The target was a VapC family toxin from a type II toxin-antitoxin system of Chloroflexota. The site considered here spans helices near its N terminus and in the middle of its chain, together with a short loop.

Target sequence: MNYLLDTCVINELISTHPNPDVIGFVDSLEQEEIYLSVITVGEITKGIHLLPNSERKRQLETWLRDAFLARFDGHILPLDTKVFMRWGELSANLERLGLPPASAMDSLIAATALTHQMVLVTMHEDDFRNTQLEIVNPW

The binder, a 116-residue nanobody numbered sequentially along its chain, started as: QVQLQESGGGLVQAGGSLRLSCVASGRDISGMFNVWFRQAPGKERKFVAAITDGDTQYAESVKGRFTISRDNAKNTVHLQMNSLKPEDTAVYYCHSYDKWRLEFYWGKGTQVTVSS

Predicted starting complex, target first:
Amino acid sequence: MNYLLDTCVINELISTHPNPDVIGFVDSLEQEEIYLSVITVGEITKGIHLLPNSERKRQLETWLRDAFLARFDGHILPLDTKVFMRWGELSANLERLGLPPASAMDSLIAATALTHQMVLVTMHEDDFRNTQLEIVNPW
Amino acid sequence: QVQLQESGGGLVQAGGSLRLSCVASGRDISGMFNVWFRQAPGKERKFVAAITDGDTQYAESVKGRFTISRDNAKNTVHLQMNSLKPEDTAVYYCHSYDKWRLEFYWGKGTQVTVSS
């Protein structure tokens, strides 16, 4: 089974006081089963760039370039044509049912997981409740 | 690479104490997230205690009875277990998580058995 990690999982993995249940869940997965969206790369990059200049910011910049991207090389999924077609289908279905969509980023993450038949790992299952995704919340 | 070796398990009567040690080799684990997990027969592995940068976390079932500590000079993590109960019976695993490399290390476990 393949897993798409939402950005909140990565933030937890690098936090000062990470939740041990999240750590234990991610560690239980086979490396070849773990994927990210390019959206997560962008969100992490944005978060680092919003930090004030500091040793921690420099440490995170080095980590992003030298460890994070290398660790997931070959496992960072793009927003390509098939993902956007799935996003269009999902968005139309939610609108037809009169349901509010998740944010644009969340709906694109959901479309990525659906396109690649992945389980989404997130703490925000309510944001995805109308997407028919299989979700794991390891919190 | 980090290799972890647990010791200090054994048989003890309820109310007794044990001190577990986890000695690491390969790299310094003082900058890592160091955790004890336990697994009772036929059950899922459960969080027990964690230490990072001097801050500690405990599962509610062990709070006040167990103390995690780290000896950086010896590259060793300890779990002092007091007021032991039969429900503490499990294999105890040492775990180190290097958040900067996103790498996970496990020991082979040490058996703790608490008799009534």

Each step edited the parent, meaning the best design so far. Edited residues belong to the binder and their contact partners to the target. All structures and changes in binding were computed, with nothing measured in the laboratory.

## Step 1: positions 33 and 101

The edits p.Phe33Leu/p.Arg101Lys altered CDR1 and CDR3. The starting design could not be placed reliably on the target, so neither old residue had assignable contacts. The modelled interface improved greatly, and the variant became the parent. Leu33 lay against target Pro18, while Lys101 only grazed Ala67. Leucine may fit the nonpolar proline ring better, but the edits' contributions could not be separated.

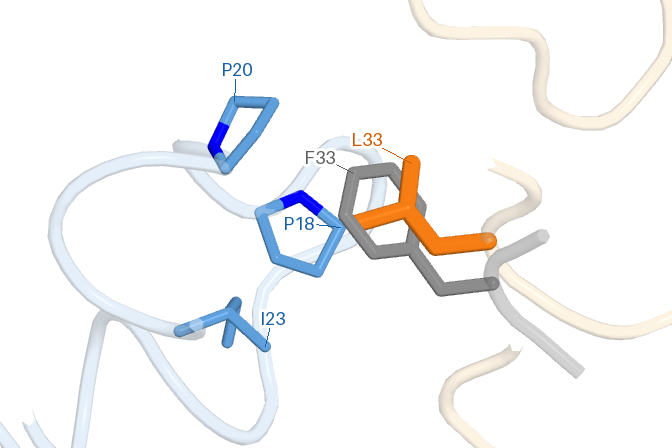
The p.Phe33Leu edit near target Pro18, Pro20 and Ile23, with the old side chain gray, the new one orange and target residues blue. In every panel, a dashed line is a polar contact in that particular model; some don't hold up in repeat predictions, and the text doesn't count them.

## Step 2: position 95

In CDR3, p.His95Tyr replaced a histidine that only brushed target Ile23 and Asp27. Predicted affinity was higher, and the edit was kept. Tyr95 rested against both residues and hydrogen-bonded to Asp27, probably because its longer side chain brought a hydroxyl within reach of the carboxylate. Binder Leu33 also gained contact with Pro20, and binder Gln57 bonded to the Pro18 backbone.

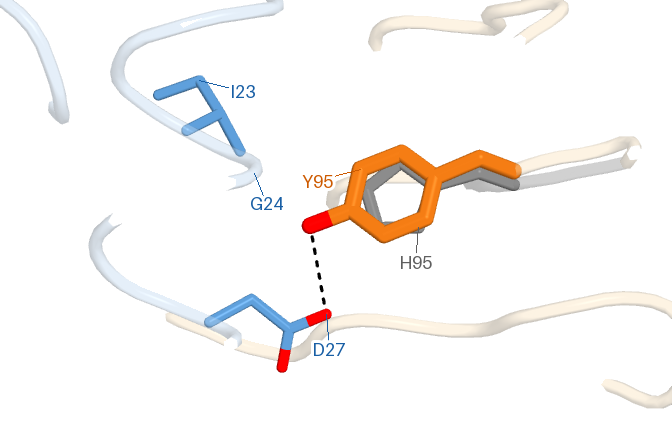
The p.His95Tyr edit beside target Ile23, Gly24 and Asp27.

## Step 3: positions 99 and 104

The pair p.Lys99Met/p.Phe104Tyr changed CDR3. Lys99 had touched target Ile14 and hydrogen-bonded to the Ser15 backbone, close to the like-charged Arg56, while Phe104 had covered Ile23 and Asp27. The variant underperformed badly in silico and was dropped. No dependable binding mode remained. Methionine cannot supply the lysine's hydrogen bond, although the added hydroxyl at 104 could equally have been responsible.

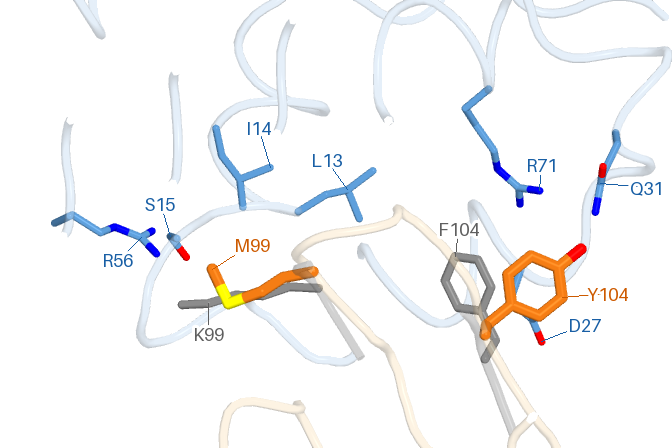
The p.Lys99Met/p.Phe104Tyr edits with target Ile14, Ser15, Asp27, Arg56 and Arg71.

## Step 4: position 102

The edit p.Leu102Ile concerned a CDR3 leucine that contacted target Leu13 and Arg71, hydrogen-bonding to the latter through its own backbone. The modelled interaction became much weaker, so the parent stood. Ile102 kept that bond but lay against Phe72 instead. Despite gains at binder Trp100 and Phe104, binder Leu33 and Val35 left Pro20, and Gln57 lost its bond to Pro18. Branching nearer the backbone may have shifted the whole nanobody.

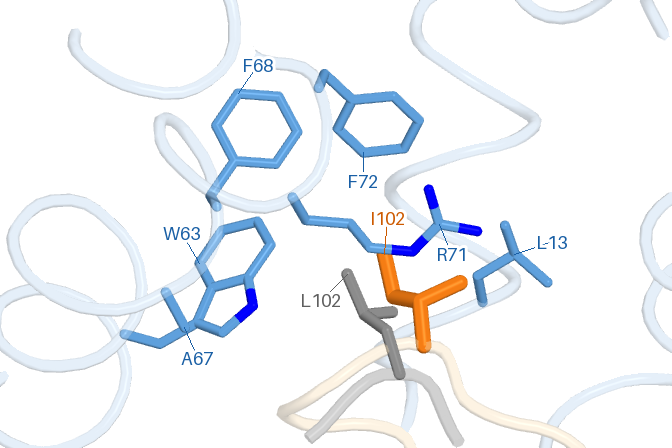
The p.Leu102Ile edit among target Leu13, Trp63, Arg71 and Phe72.

## Step 5: position 57

In CDR2, p.Gln57Tyr replaced the glutamine bonded to the backbone of target Pro18. The edit was predicted to destabilize the complex and was discarded. Tyr57 preserved the hydrogen bond and reached Pro20, but binder Leu33 lost its own contact with that proline. The ring may therefore have displaced an existing contact.

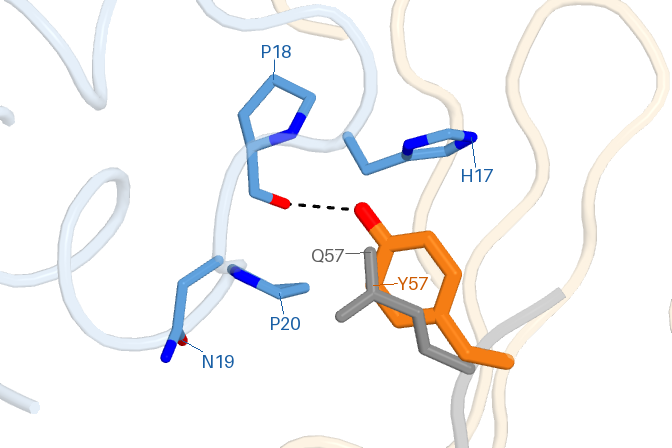
The p.Gln57Tyr edit beside target His17, Pro18, Asn19 and Pro20.

## Step 6: position 33

With p.Leu33Ile, an isomer replaced the CDR1 leucine lying across target Pro18 and Pro20. The modelled interface deteriorated sharply, and leucine stayed. The variant could not be positioned with confidence. As hydrophobicity hardly changed, side-chain shape probably mattered, either against the prolines or within the nanobody.

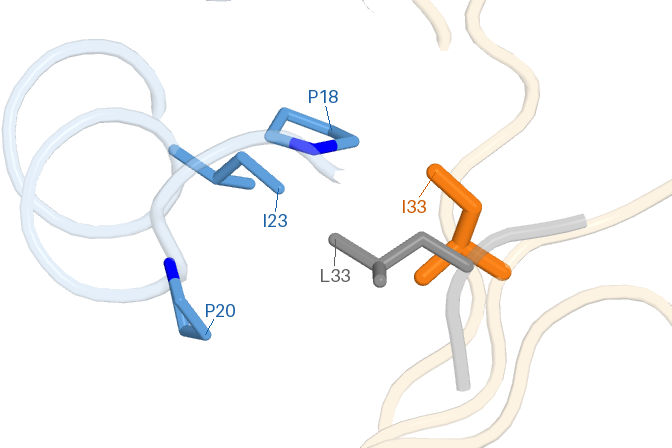
The p.Leu33Ile edit near target Pro18, Pro20 and Ile23.

## Step 7: position 95

The edit p.Tyr95Trp enlarged the ring that met target Ile23 and hydrogen-bonded to Asp27. Predicted affinity was lower, and the parent was retained. Trp95 still touched Ile23 and bonded to Asp27, but no longer packed against the aspartate. Binder Thr52 gained a hydrogen bond to His17 as Gln57 lost its bond to Pro18, suggesting that the bulkier indole had nudged the pose.

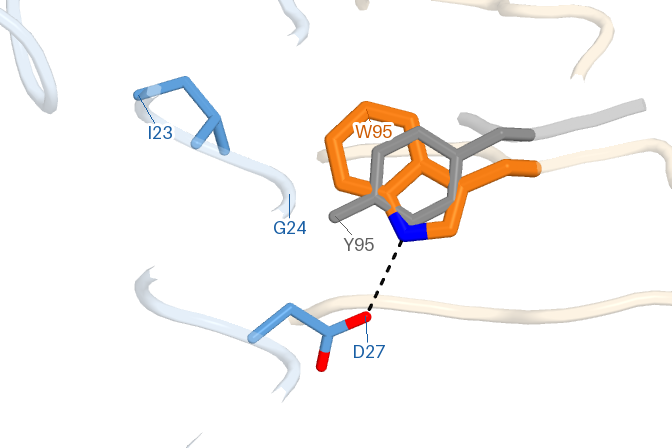
The p.Tyr95Trp edit beside target Ile23, Gly24 and Asp27.

## Step 8: positions 100 and 101

The CDR3 edits p.Trp100Asn/p.Lys101Tyr replaced a tryptophan nestled among target Ile14, Gln59, Leu60 and Trp63, and a lysine that skimmed Arg71. The modelled interaction weakened greatly, and both edits were rejected. No reliable complex was obtained. Small, polar asparagine seems poorly suited to that largely hydrophobic patch, although Tyr101 may have contributed.

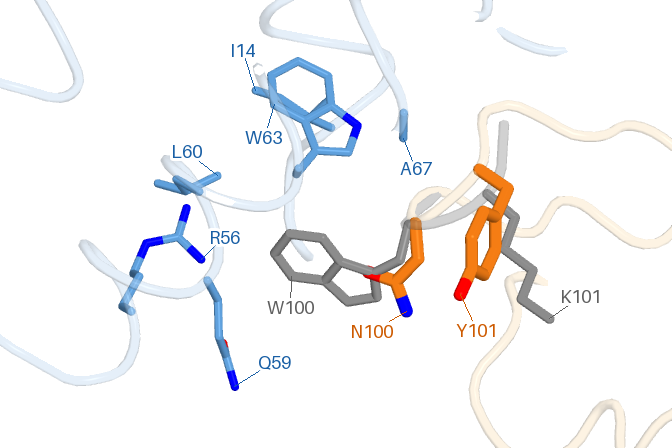
The p.Trp100Asn/p.Lys101Tyr edits with target Ile14, Gln59, Leu60, Trp63 and Ala67.

## Step 9: position 97

In CDR3, p.Tyr97Phe removed the hydroxyl from a tyrosine that hydrogen-bonded to the backbone of target Leu13 and contacted Leu13, Pro18 and Ile23. Predicted affinity fell steeply, leaving the parent unchanged. The nanobody's placement became uncertain. Since the ring was preserved, the missing hydrogen bond was the likeliest cause.

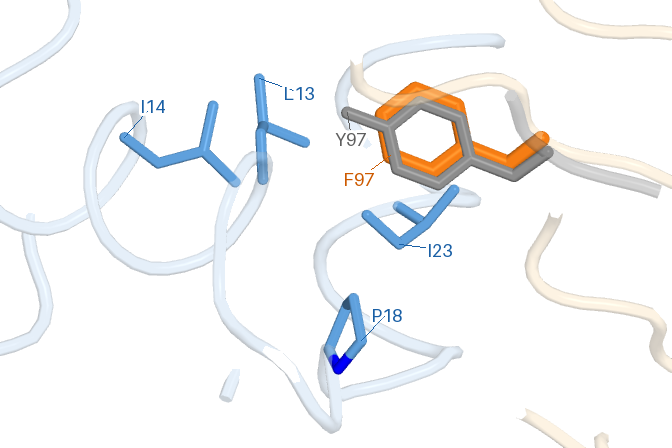
The p.Tyr97Phe edit among target Leu13, Ile14, Pro18 and Ile23.

## Step 10: position 95

The edit p.Tyr95Phe took the hydroxyl from the tyrosine that lay against target Ile23 and bonded to Asp27. In silico, this variant underperformed by a wide margin and was set aside. It had no trustworthy pose. A ring alone appeared insufficient, presumably because the neighbouring carboxylate needed a hydrogen-bond donor.

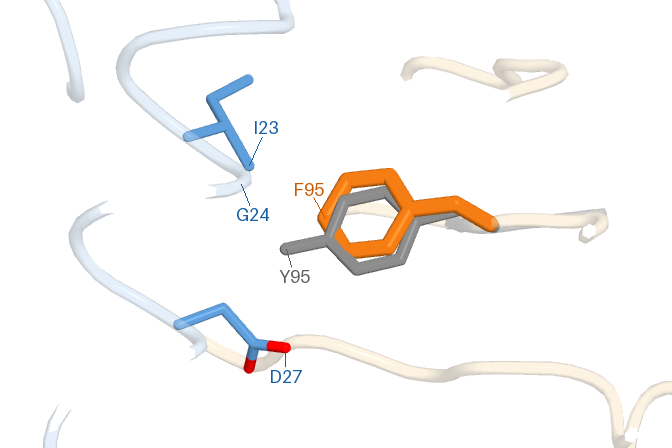
The p.Tyr95Phe edit beside target Ile23, Gly24 and Asp27.

## Step 11: position 97

With p.Tyr97Arg, a flexible cation replaced the tyrosine that touched target Leu13, Pro18 and Ile23 and bonded to the Leu13 backbone. The edit was predicted to stabilize the complex and was carried forward. Arg97 kept the bond and the Leu13 and Ile23 contacts, and added a salt bridge to Asp27, the probable source of the gain.

The wider interface also shifted. Binder Phe37 met Gly24, the backbone of binder Phe47 bonded to Asp21, and binder Lys99 bonded to the Ile14 backbone. Meanwhile, Leu33 left both prolines and Gln57 released Pro18.

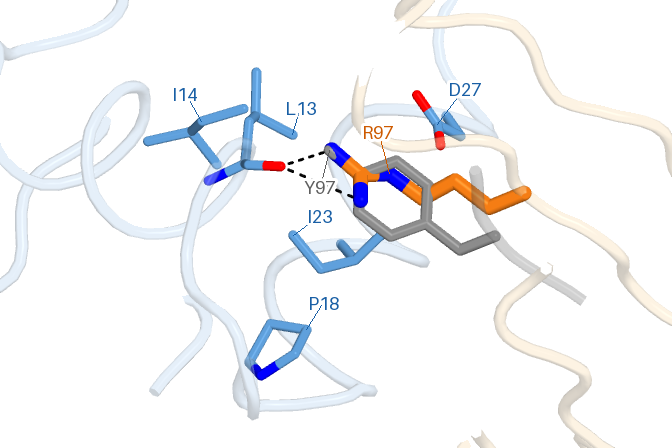
The p.Tyr97Arg edit among target Leu13, Pro18, Ile23 and Asp27.

## Step 12: positions 95 and 104

The pair p.Tyr95Gln/p.Phe104Ile removed the aromatic rings around target Asp27. Tyr95 had bonded to it and touched Ile23, while Phe104 had lain against it and Arg71. The modelled interface deteriorated severely, and the parent was kept. The variant found no convincing placement. Glutamine can still donate hydrogen bonds, so lost reach or ring surface may explain this, though neither edit was isolated.

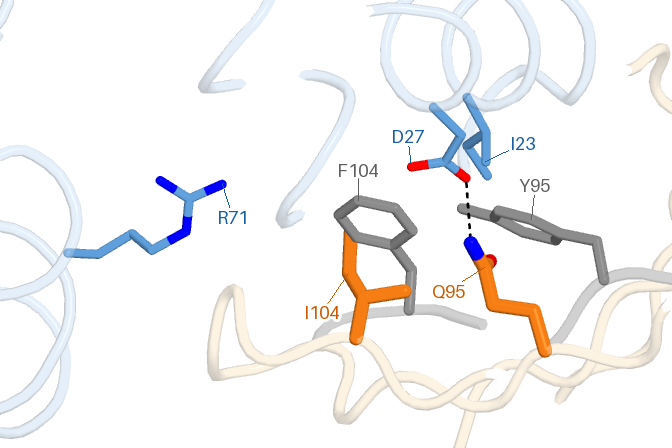
The p.Tyr95Gln/p.Phe104Ile edits with target Ile23, Asp27 and Arg71.

## Step 13: position 100

The edit p.Trp100Tyr substituted a smaller aromatic for the indole held by target Ile14, Gln59, Leu60 and Trp63. Predicted affinity was far lower, so tryptophan remained. Tyr100 made only glancing contact with Thr16, Arg56, Gln59 and Trp63. Binder Lys99 also lost its hold on Ile14, and Leu102 left Ala67. The more polar ring apparently failed to seat in the hydrophobic patch, loosening its neighbours.

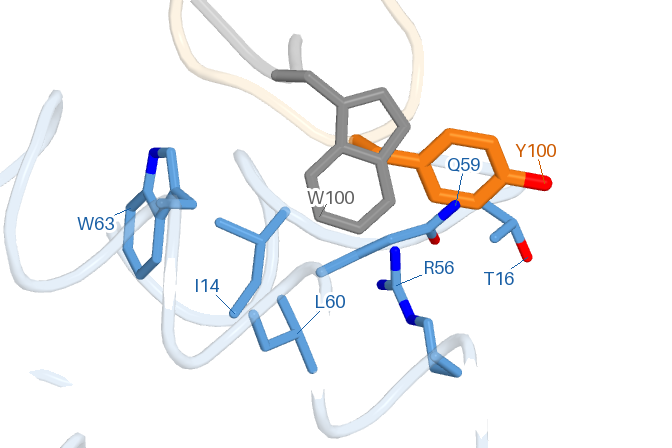
The p.Trp100Tyr edit among target Ile14, Thr16, Arg56, Gln59, Leu60 and Trp63.

## Step 14: position 102

With p.Leu102Pro, proline replaced a leucine that in this parent contacted target Trp63, Ala67, Phe68 and Arg71. The edit was predicted to destabilize the complex strongly and was not adopted. Pro102 touched only Arg71. Binder Arg97 lost Leu13 and approached the like-charged Arg71, and Lys99 lost its bond to Ile14. A new salt bridge from binder Lys46 to Asp21 and the restored Gln57 bond did not compensate. Proline probably both shortened the reach and distorted CDR3.

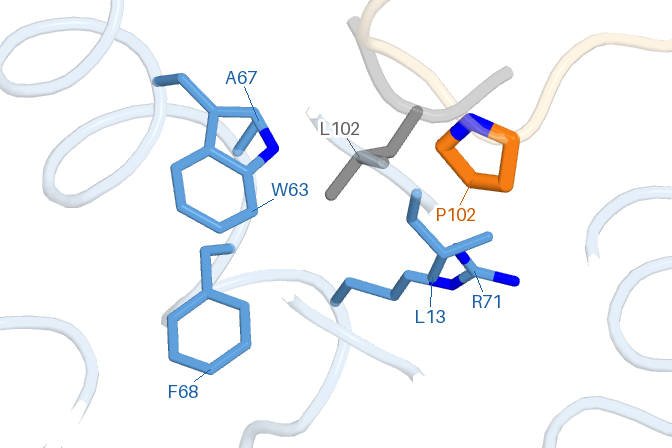
The p.Leu102Pro edit among target Trp63, Ala67, Phe68 and Arg71.

## Step 15: position 97

The edit p.Arg97Leu replaced the arginine that linked the backbone of target Leu13 to Asp27 and touched Ile23. The modelled interaction was much weaker, and arginine was retained. No reliable pose emerged. Leucine, like phenylalanine earlier, offers nonpolar surface without a side-chain donor, which suggests that this position needed its polar link to Leu13.

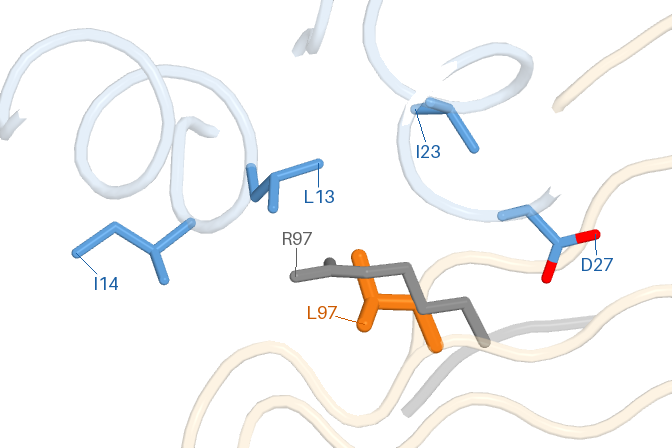
The p.Arg97Leu edit among target Leu13, Ile14, Ile23 and Asp27.

## Step 16: position 95

The edit p.Tyr95Phe was repeated in the parent carrying Arg97, where Tyr95 still touched target Ile23 and bonded to Asp27. The variant fell far below the parent in silico and was discarded. Its placement was again unresolved, so the arginine's salt bridge to Asp27 apparently could not stand in for the hydroxyl.

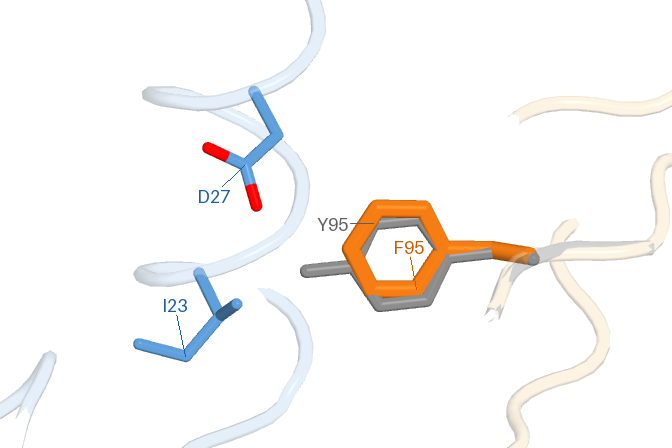
The p.Tyr95Phe variant laid onto the earlier design's pose, beside target Ile23 and Asp27.

## Step 17: positions 50 and 100

The edits p.Ala50Met/p.Trp100Val replaced a CDR2 alanine that brushed target Pro20 and the tryptophan set against Ile14, Gln59, Leu60 and Trp63. The modelled interface deteriorated, and the parent stood. Met50 only grazed His17, Pro18 and Pro20, and Val100 retained just Gln59. Binder Arg97 lost its salt bridge and Lys99 left Ile14, although Leu102 reached Ile14 and Leu33 regained Pro18. Valine probably underfilled the patch, but its effect was not isolated, and the contacts do not clearly explain why the loss was milder than with tyrosine.

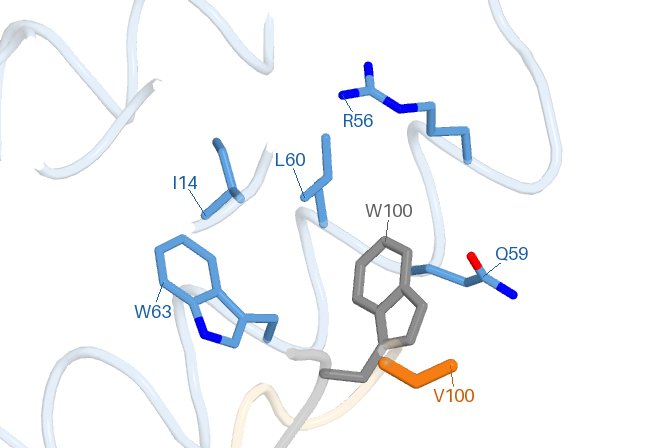
The p.Trp100Val edit among target Ile14, Gln59, Leu60 and Trp63.

## The resulting design

The best design came from step 11 and carried p.Phe33Leu/p.His95Tyr/p.Tyr97Arg/p.Arg101Lys. It far outperformed the start in silico, with a confidently predicted interface.

Final sequence: QVQLQESGGGLVQAGGSLRLSCVASGRDISGMLNVWFRQAPGKERKFVAAITDGDTQYAESVKGRFTISRDNAKNTVHLQMNSLKPEDTAVYYCYSRDKWKLEFYWGKGTQVTVSS

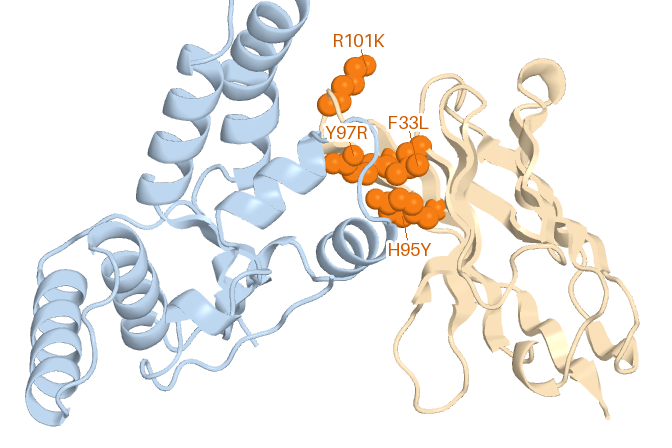
The final complex, with the target pale blue, the binder pale orange and side chains that differ from the start as orange spheres.

The predictions favored an interface carried by CDR3. Binder position 95 did best with tyrosine, which covered target Ile23 and donated a hydrogen bond to Asp27. Position 97 needed a long donor reaching the Leu13 backbone, preferably arginine, which also paired with Asp27. The hydrophobic surface favored tryptophan at 100, against Ile14, Leu60 and Trp63, and leucine at 102, against Trp63, Ala67 and Phe68. Lys99, bonded to the Ile14 and Ser15 backbones, and Phe104, against Asp27 and Arg71, appeared worth keeping, though neither was edited alone.

Around this core, binder Val35, Phe37 and Phe47 covered target Pro20, Asp55 bonded to His17, and Trp106 met Gly24 and Asp27, all untested by edits. The predictions argued against purely nonpolar side chains at 95 and 97, smaller residues at 100, isoleucine or proline at 102, and tryptophan at 95. In an earlier parent, they also disfavored isoleucine at 33 and tyrosine at 57.